Side-chain swaps in a nanobody against an archaeal TFIIB-like protein

A tryptophan ends the target's chain, and the starting nanobody surrounds it with residues from its framework and CDR3 loop. The target is an archaeal protein containing a transcription factor TFIIB cyclin-like domain.

Target sequence: MYRASDRVDNAEWIDHLEEACADLDLDDDACSTATDLFLSEIPDEERSKAATAAASLYAAALIRGQERPQSTVADAMGVSRLSVQQRWKPLLENAGFTPPTW

Starting nanobody: QVQLVETGGGLVQPGGSLRLSCTASGFTIINNFMHWVRQAPGKGLEWLSGIVGIKAYIFYADSVKGRFTISRDNAKNTLYLQMNSLQPDDTAVYFCAKQEFISLYNSRYYWGQGTQVTVSS

Structure prediction before any mutation:
Amino acid sequence: MYRASDRVDNAEWIDHLEEACADLDLDDDACSTATDLFLSEIPDEERSKAATAAASLYAAALIRGQERPQSTVADAMGVSRLSVQQRWKPLLENAGFTPPTW
Amino acid sequence: QVQLVETGGGLVQPGGSLRLSCTASGFTIINNFMHWVRQAPGKGLEWLSGIVGIKAYIFYADSVKGRFTISRDNAKNTLYLQMNSLQPDDTAVYFCAKQEFISLYNSRYYWGQGTQVTVSS
């Protein structure tokens, strides 16, 4: 969960994500999920945002059934594949990705 | 139309094993986040395990780690749960479920009819 101010404060990163979604041929639902995930787990340091955004794209595409290779996602965001590999699973867990509640 | 059909339940003695199957139609399991969930008599739903992605990323509840194994056969569009070292408190109806994300925090679930597992002497 994230605050409305987080969208405003990170508007350039949201634009970055949308451009990457187009490059990766991800639909609007997957892209919206990636944006929500990124905004939920914004790192303290600006230099870490590219890796977080890439991991968010990978994780969102995965759970929305539009999985892309980690290297392809990493290239779209200008980060290493290892950055995506190391971050995506903890990022989902930290965002409150929990067992279904019924 | 999404359908999930669980099979493989039955009566087993304590310490025994069972393998449950869930055959899916109307969608492909490889493209979806799939789960095993159980409901013991008079209890709520308990999530057990999930699997997602082409590389089969797998998640387990702590209560079943080491005893239960989720797997799938994508060619048969079938999800499996191997259950070992079964005890009476594993007695439950076991369901497979397909999770459809509406948003990151909101999902729709599709369920099978369930299969009864009874662990008793």

Every structure and effect described here comes from computation rather than measurement. Residues are numbered sequentially along each chain, not by an antibody scheme. Each variant makes one swap in the current lead, the best nanobody up to that point.

In CDR2, V52 rests against the target's L62. What does V52A do? It is predicted to diminish binding sharply. No reliable bound arrangement emerges, so new contacts cannot be read, but alanine is probably too short to cover the leucine.

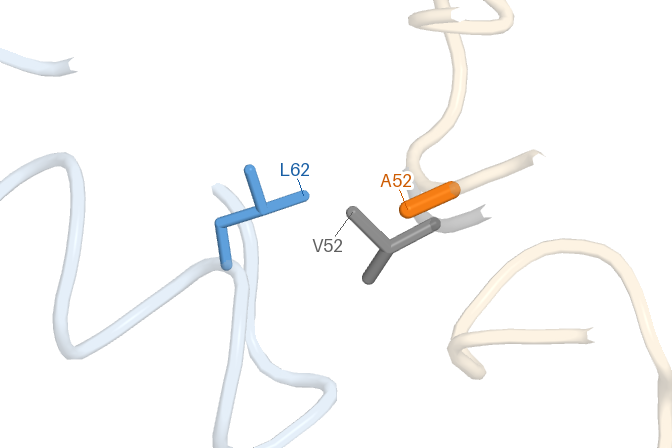
V52A is shown beside target L62, with the old side chain gray, the new one orange and the target blue. Here and below, any dashes link polar atoms that lie close in one sampled model; only those that persist from model to model count as bonds in the text.

F33 in CDR1 touches the target's I63 and F97. How does F33L fare? Predicted binding stays about the same, and F33 is kept. Leucine holds on to F97 but loses I63, and the binder's I54 stops packing against target E67. A smaller hydrophobic side chain apparently suffices here.

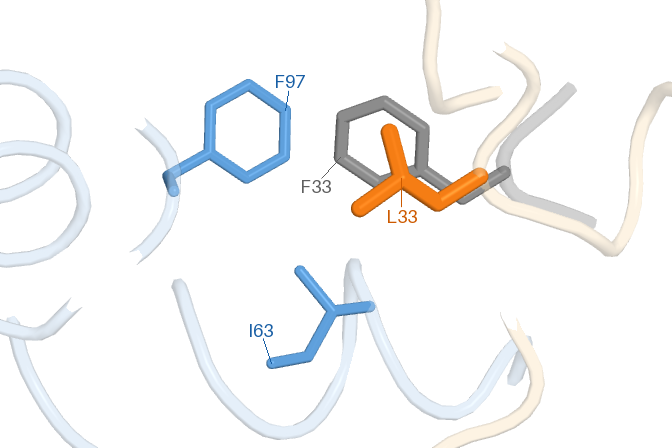
F33L is shown with target I63 and F97.

The backbone of CDR3's I102 hydrogen-bonds to target R64. What follows from I102V? The swap is predicted to leave binding much as it is, and is set aside. Valine only grazes R64, though the similarity of these two branched side chains may limit the effect.

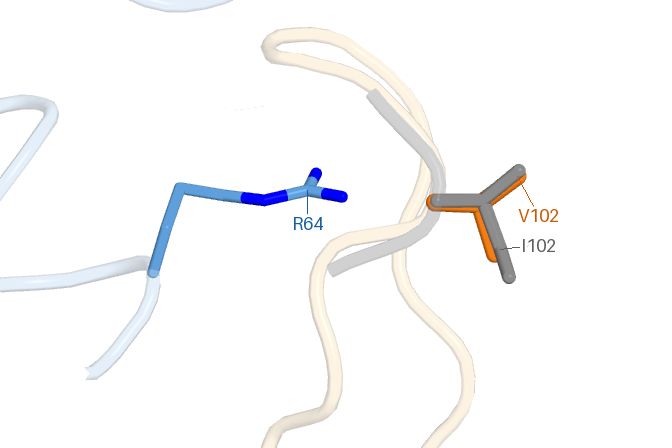
I102V is shown with target R64.

Y105 in CDR3 lies against target M1 and hydrogen-bonds to S40 and the backbones of M1 and A95. What is the effect of Y105W? It is predicted to boost binding, and this variant becomes the current lead. Tryptophan gives up those bonds but spreads across target M1, Y2 and D36, while the binder's Y57 gains contact with target K89. The broader ring's packing likely outweighs the lost polar contacts.

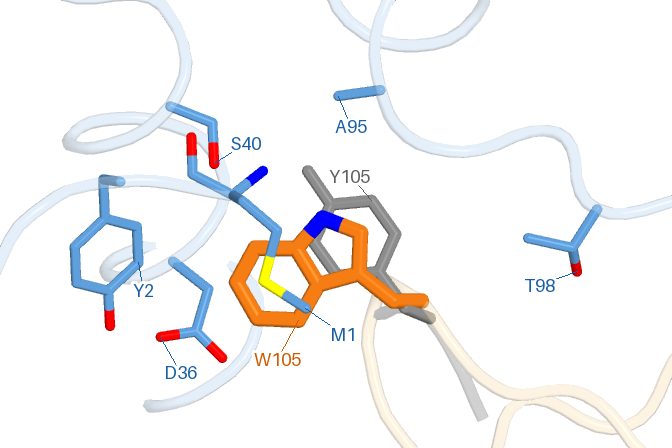
Y105W is shown among target M1, Y2, D36, S40, A95 and T98.

G53 in CDR2 just brushes the target's L62 and E67. What happens with G53L? This swap is predicted to diminish binding greatly, so glycine stays. Leucine meets L62 and the binder's V52 reaches target F97, but neighboring I54 loses both its packing and its backbone hydrogen bond with E67. The added bulk probably distorts a loop that needs to lie close.

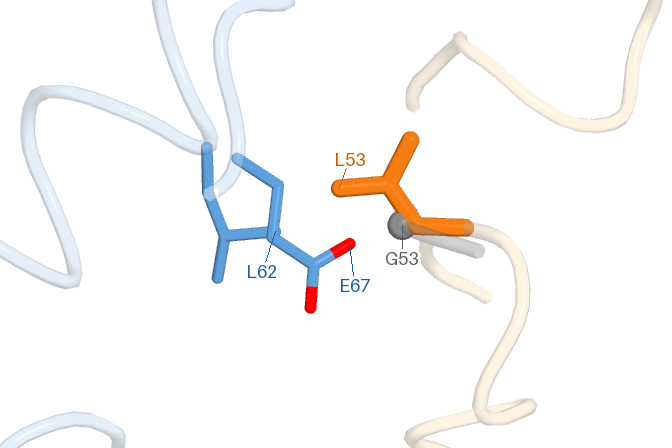
G53L is shown with target L62 and E67.

CDR2's Y57 hydrogen-bonds to target Y58 and Q70 and leans on Y58, L62, W88 and K89. How does Y57W compare? Little change in binding is predicted, and the current lead stands. Tryptophan keeps the bond to Y58 and touches L62, Q85, W88 and K89, so the gains and losses may cancel.

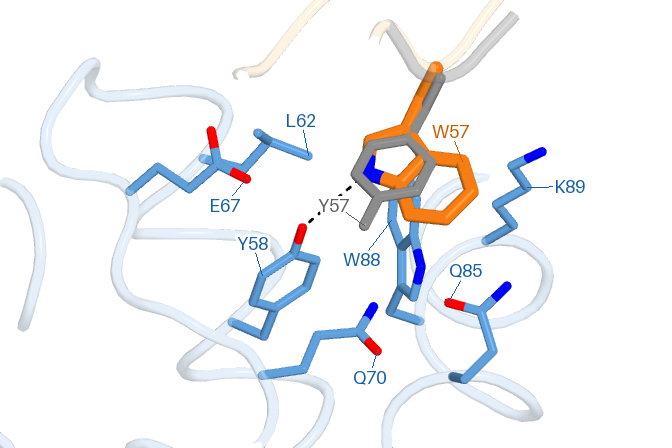
Y57W is shown among target Y58, L62, Q70, Q85, W88 and K89.

F101 in CDR3 sits against target I63, with its backbone hydrogen-bonded to R64. What comes of F101G? Removing the ring is predicted to diminish binding, and the swap is dropped. Glycine scarcely reaches target T33, I63 and R64, and the nanobody shifts. Its I102 trades the R64 bond for packing against target T33, D36 and L37, while CDR2 loses packing against E67 and K89. The ring seems to help set the whole binder's position.

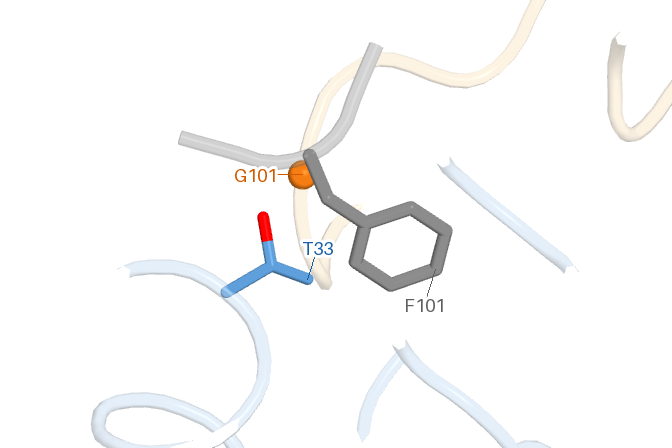
F101G is shown near target T33, with the old binder laid onto the new pose.

The binder's I58, in CDR2, makes only glancing contact with target K89. What does I58P do? Proline is predicted to boost binding and joins W105 in the current lead. Its backbone hydrogen-bonds to K89, and framework W47 gains contact with target T98, although the binder's Y57 leaves K89. Proline restricts the backbone and may hold its carbonyl where it can accept that bond.

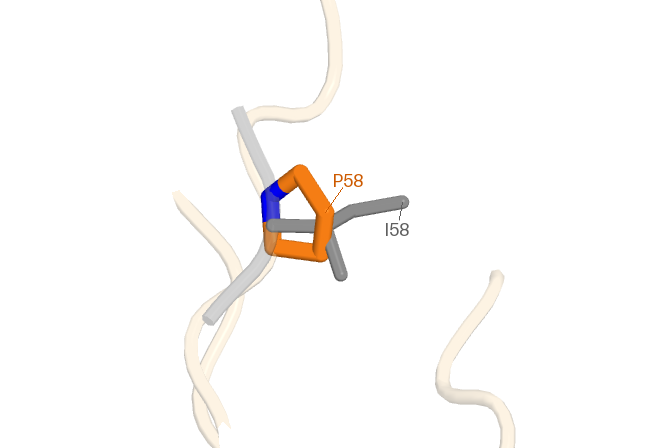
I58P is shown with no target residue close enough to be drawn.

F59 in CDR2 nestles among target W88, K89, E93 and F97. How does F59Y fare? The added hydroxyl is predicted to diminish binding severely, so F59 remains. Tyrosine retains only K89, and the binder's W47 loses target T98. The pocket probably lacks either the room or a polar partner for the hydroxyl.

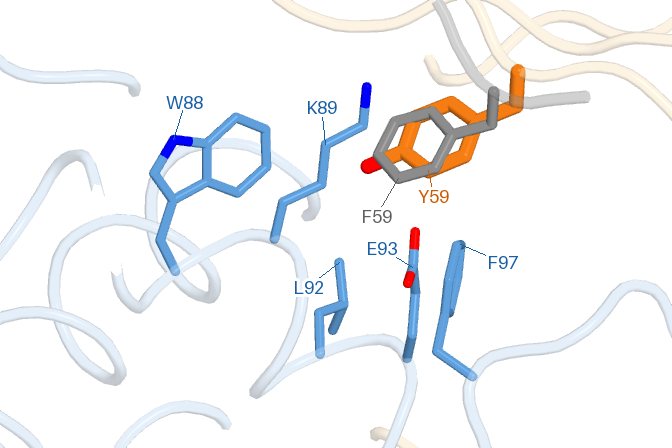
F59Y is shown with target W88, K89, L92, E93 and F97.

What about F59D, replacing the same ring in that pocket? It too is predicted to diminish binding steeply and is discarded. Aspartate puts a negative charge near target E93, so repulsion likely compounds the lost packing. The binder's F33 and F101 gain contacts, but its W47 and Y57 lose some.

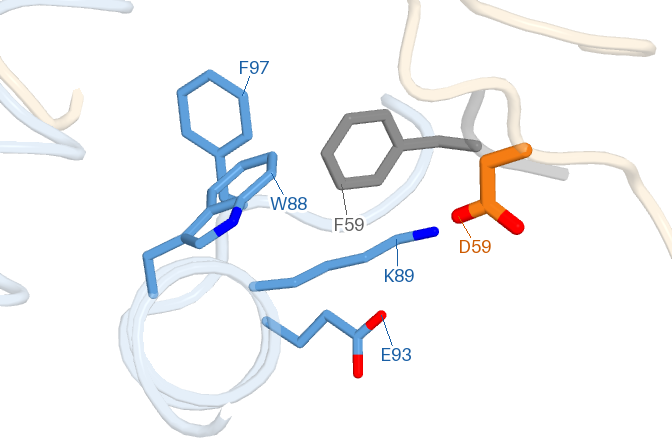
F59D is shown with target W88, K89, E93 and F97.

Y109 in CDR3 lies along the target's tail at P99, P100 and W102. What does Y109F change? Predicted binding holds about level, and tyrosine stays. Phenylalanine loses P100 but keeps P99 and W102, suggesting that the ring does most of the work.

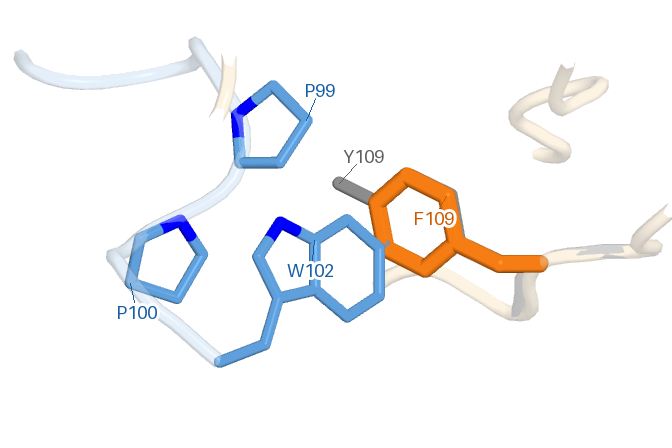
Y109F is shown with target P99, P100 and W102.

The binder's W105 covers target M1, Y2 and D36. What follows from W105T? Threonine is predicted to diminish binding by a wide margin and is not adopted. It finds no lasting contact, and the binder's L104 and W47 lose target T33 and T98, respectively. A short side chain apparently cannot span this surface as tyrosine or tryptophan can.

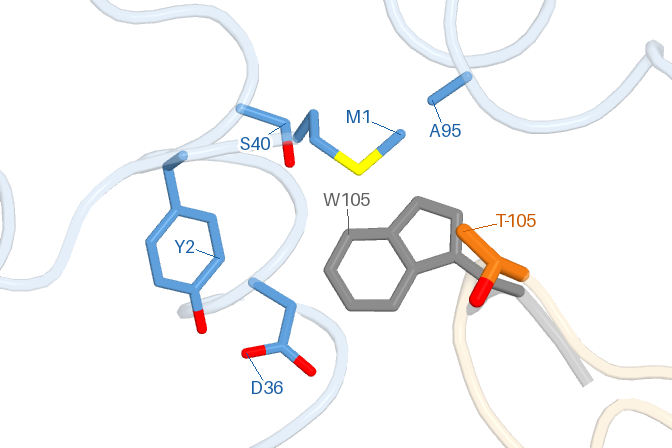
W105T is shown with target M1, Y2, D36, S40 and A95.

How does F59M fare, replacing the ring that touches target W88, K89, E93 and F97? It is predicted to diminish binding, though less than tyrosine or aspartate, and F59 is retained. Methionine merely skims F97, while the binder's W47 loses target T98 and its Y57 loses L62. Being nonpolar probably helps, but a flexible chain seems a poor substitute for a flat ring.

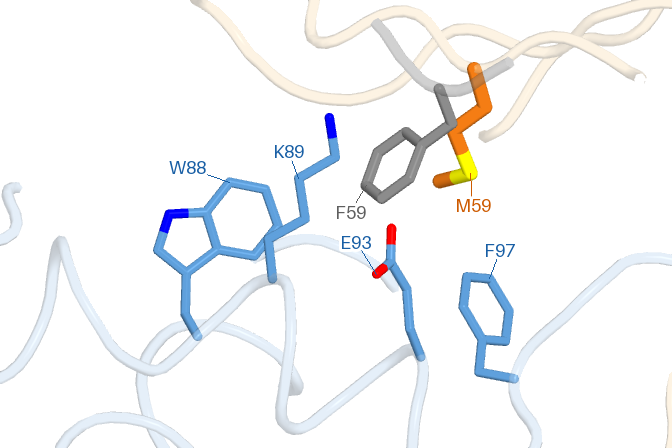
F59M is shown with target W88, K89, E93 and F97.

The binder's Y57 now hydrogen-bonds to target Y58 and Q70 and contacts Y58, L62 and W88. What is the effect of Y57N? Asparagine is predicted to boost binding and enters the current lead. It touches only W88, and the binder's Y109 loses target P100, so the contacts do not explain the gain.

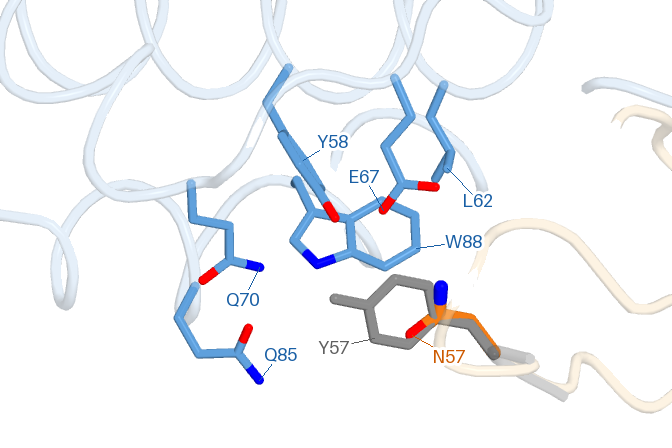
Y57N is shown among target Y58, L62, E67, Q70, Q85 and W88.

In this lead, the binder's I102 still makes its backbone bond to target R64. What does I102V do here? Again the swap is predicted to leave binding about unchanged, and isoleucine stays. Valine keeps the bond, which plausibly depends little on the missing methyl group, although the binder's Y109 loses target W102.

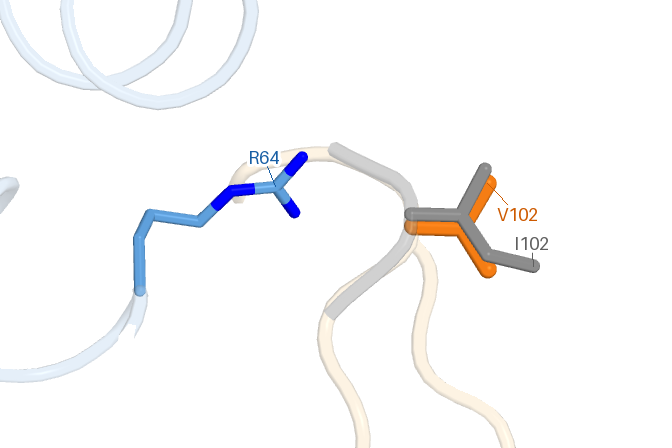
I102V is shown beside target R64.

The binder's Y109 now hydrogen-bonds to the backbone of target F97 as well as touching P99 and W102. How does Y109F compare in this setting? Predicted binding hardly moves, and the current lead stands. The bond goes while both ring contacts persist, so the hydroxyl appears dispensable.

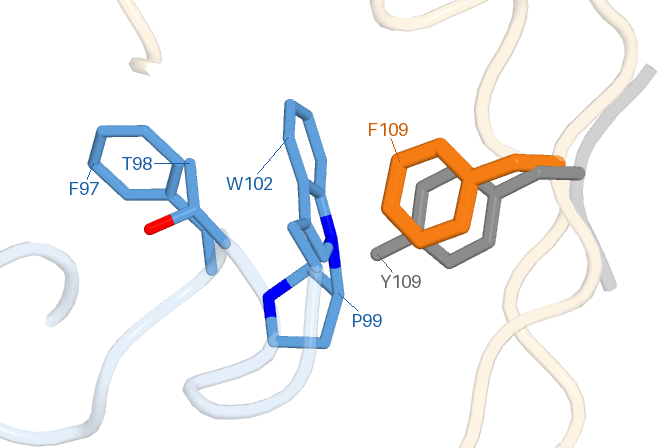
Y109F is shown with target F97, T98, P99 and W102.

The best design overall carries Y57N + I58P + Y105W, a combination predicted to boost binding greatly over the start, with a confidently modelled interface.

Final nanobody: QVQLVETGGGLVQPGGSLRLSCTASGFTIINNFMHWVRQAPGKGLEWLSGIVGIKANPFYADSVKGRFTISRDNAKNTLYLQMNSLQPDDTAVYFCAKQEFISLWNSRYYWGQGTQVTVSS

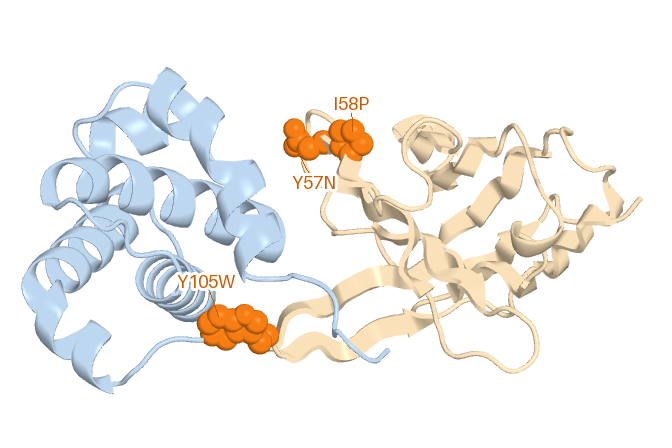
The whole final complex is shown with the target pale blue, the binder pale orange and the side chains of Y57N + I58P + Y105W as orange spheres.

Against this target, the predictions favor a binder with well-fitted aromatic rings: F59 in the pocket formed by target W88, K89, E93 and F97, W105 across target M1, Y2 and D36, and F101 beside target I63 and R64. In CDR2 they favor valine at 52 against target L62, glycine at 53, asparagine over a large ring at 57, and proline at 58, bonded through its backbone to target K89. Framework V37, L45, W47 and W111 enclose target W102, though no variant tests them.

Conservative swaps at binder positions 33, 102 and 109 make little predicted difference. The predictions argue against cutting back the side chains at 52, 101 or 105, adding bulk at 53, and putting a hydroxyl, a negative charge or a flexible chain at 59.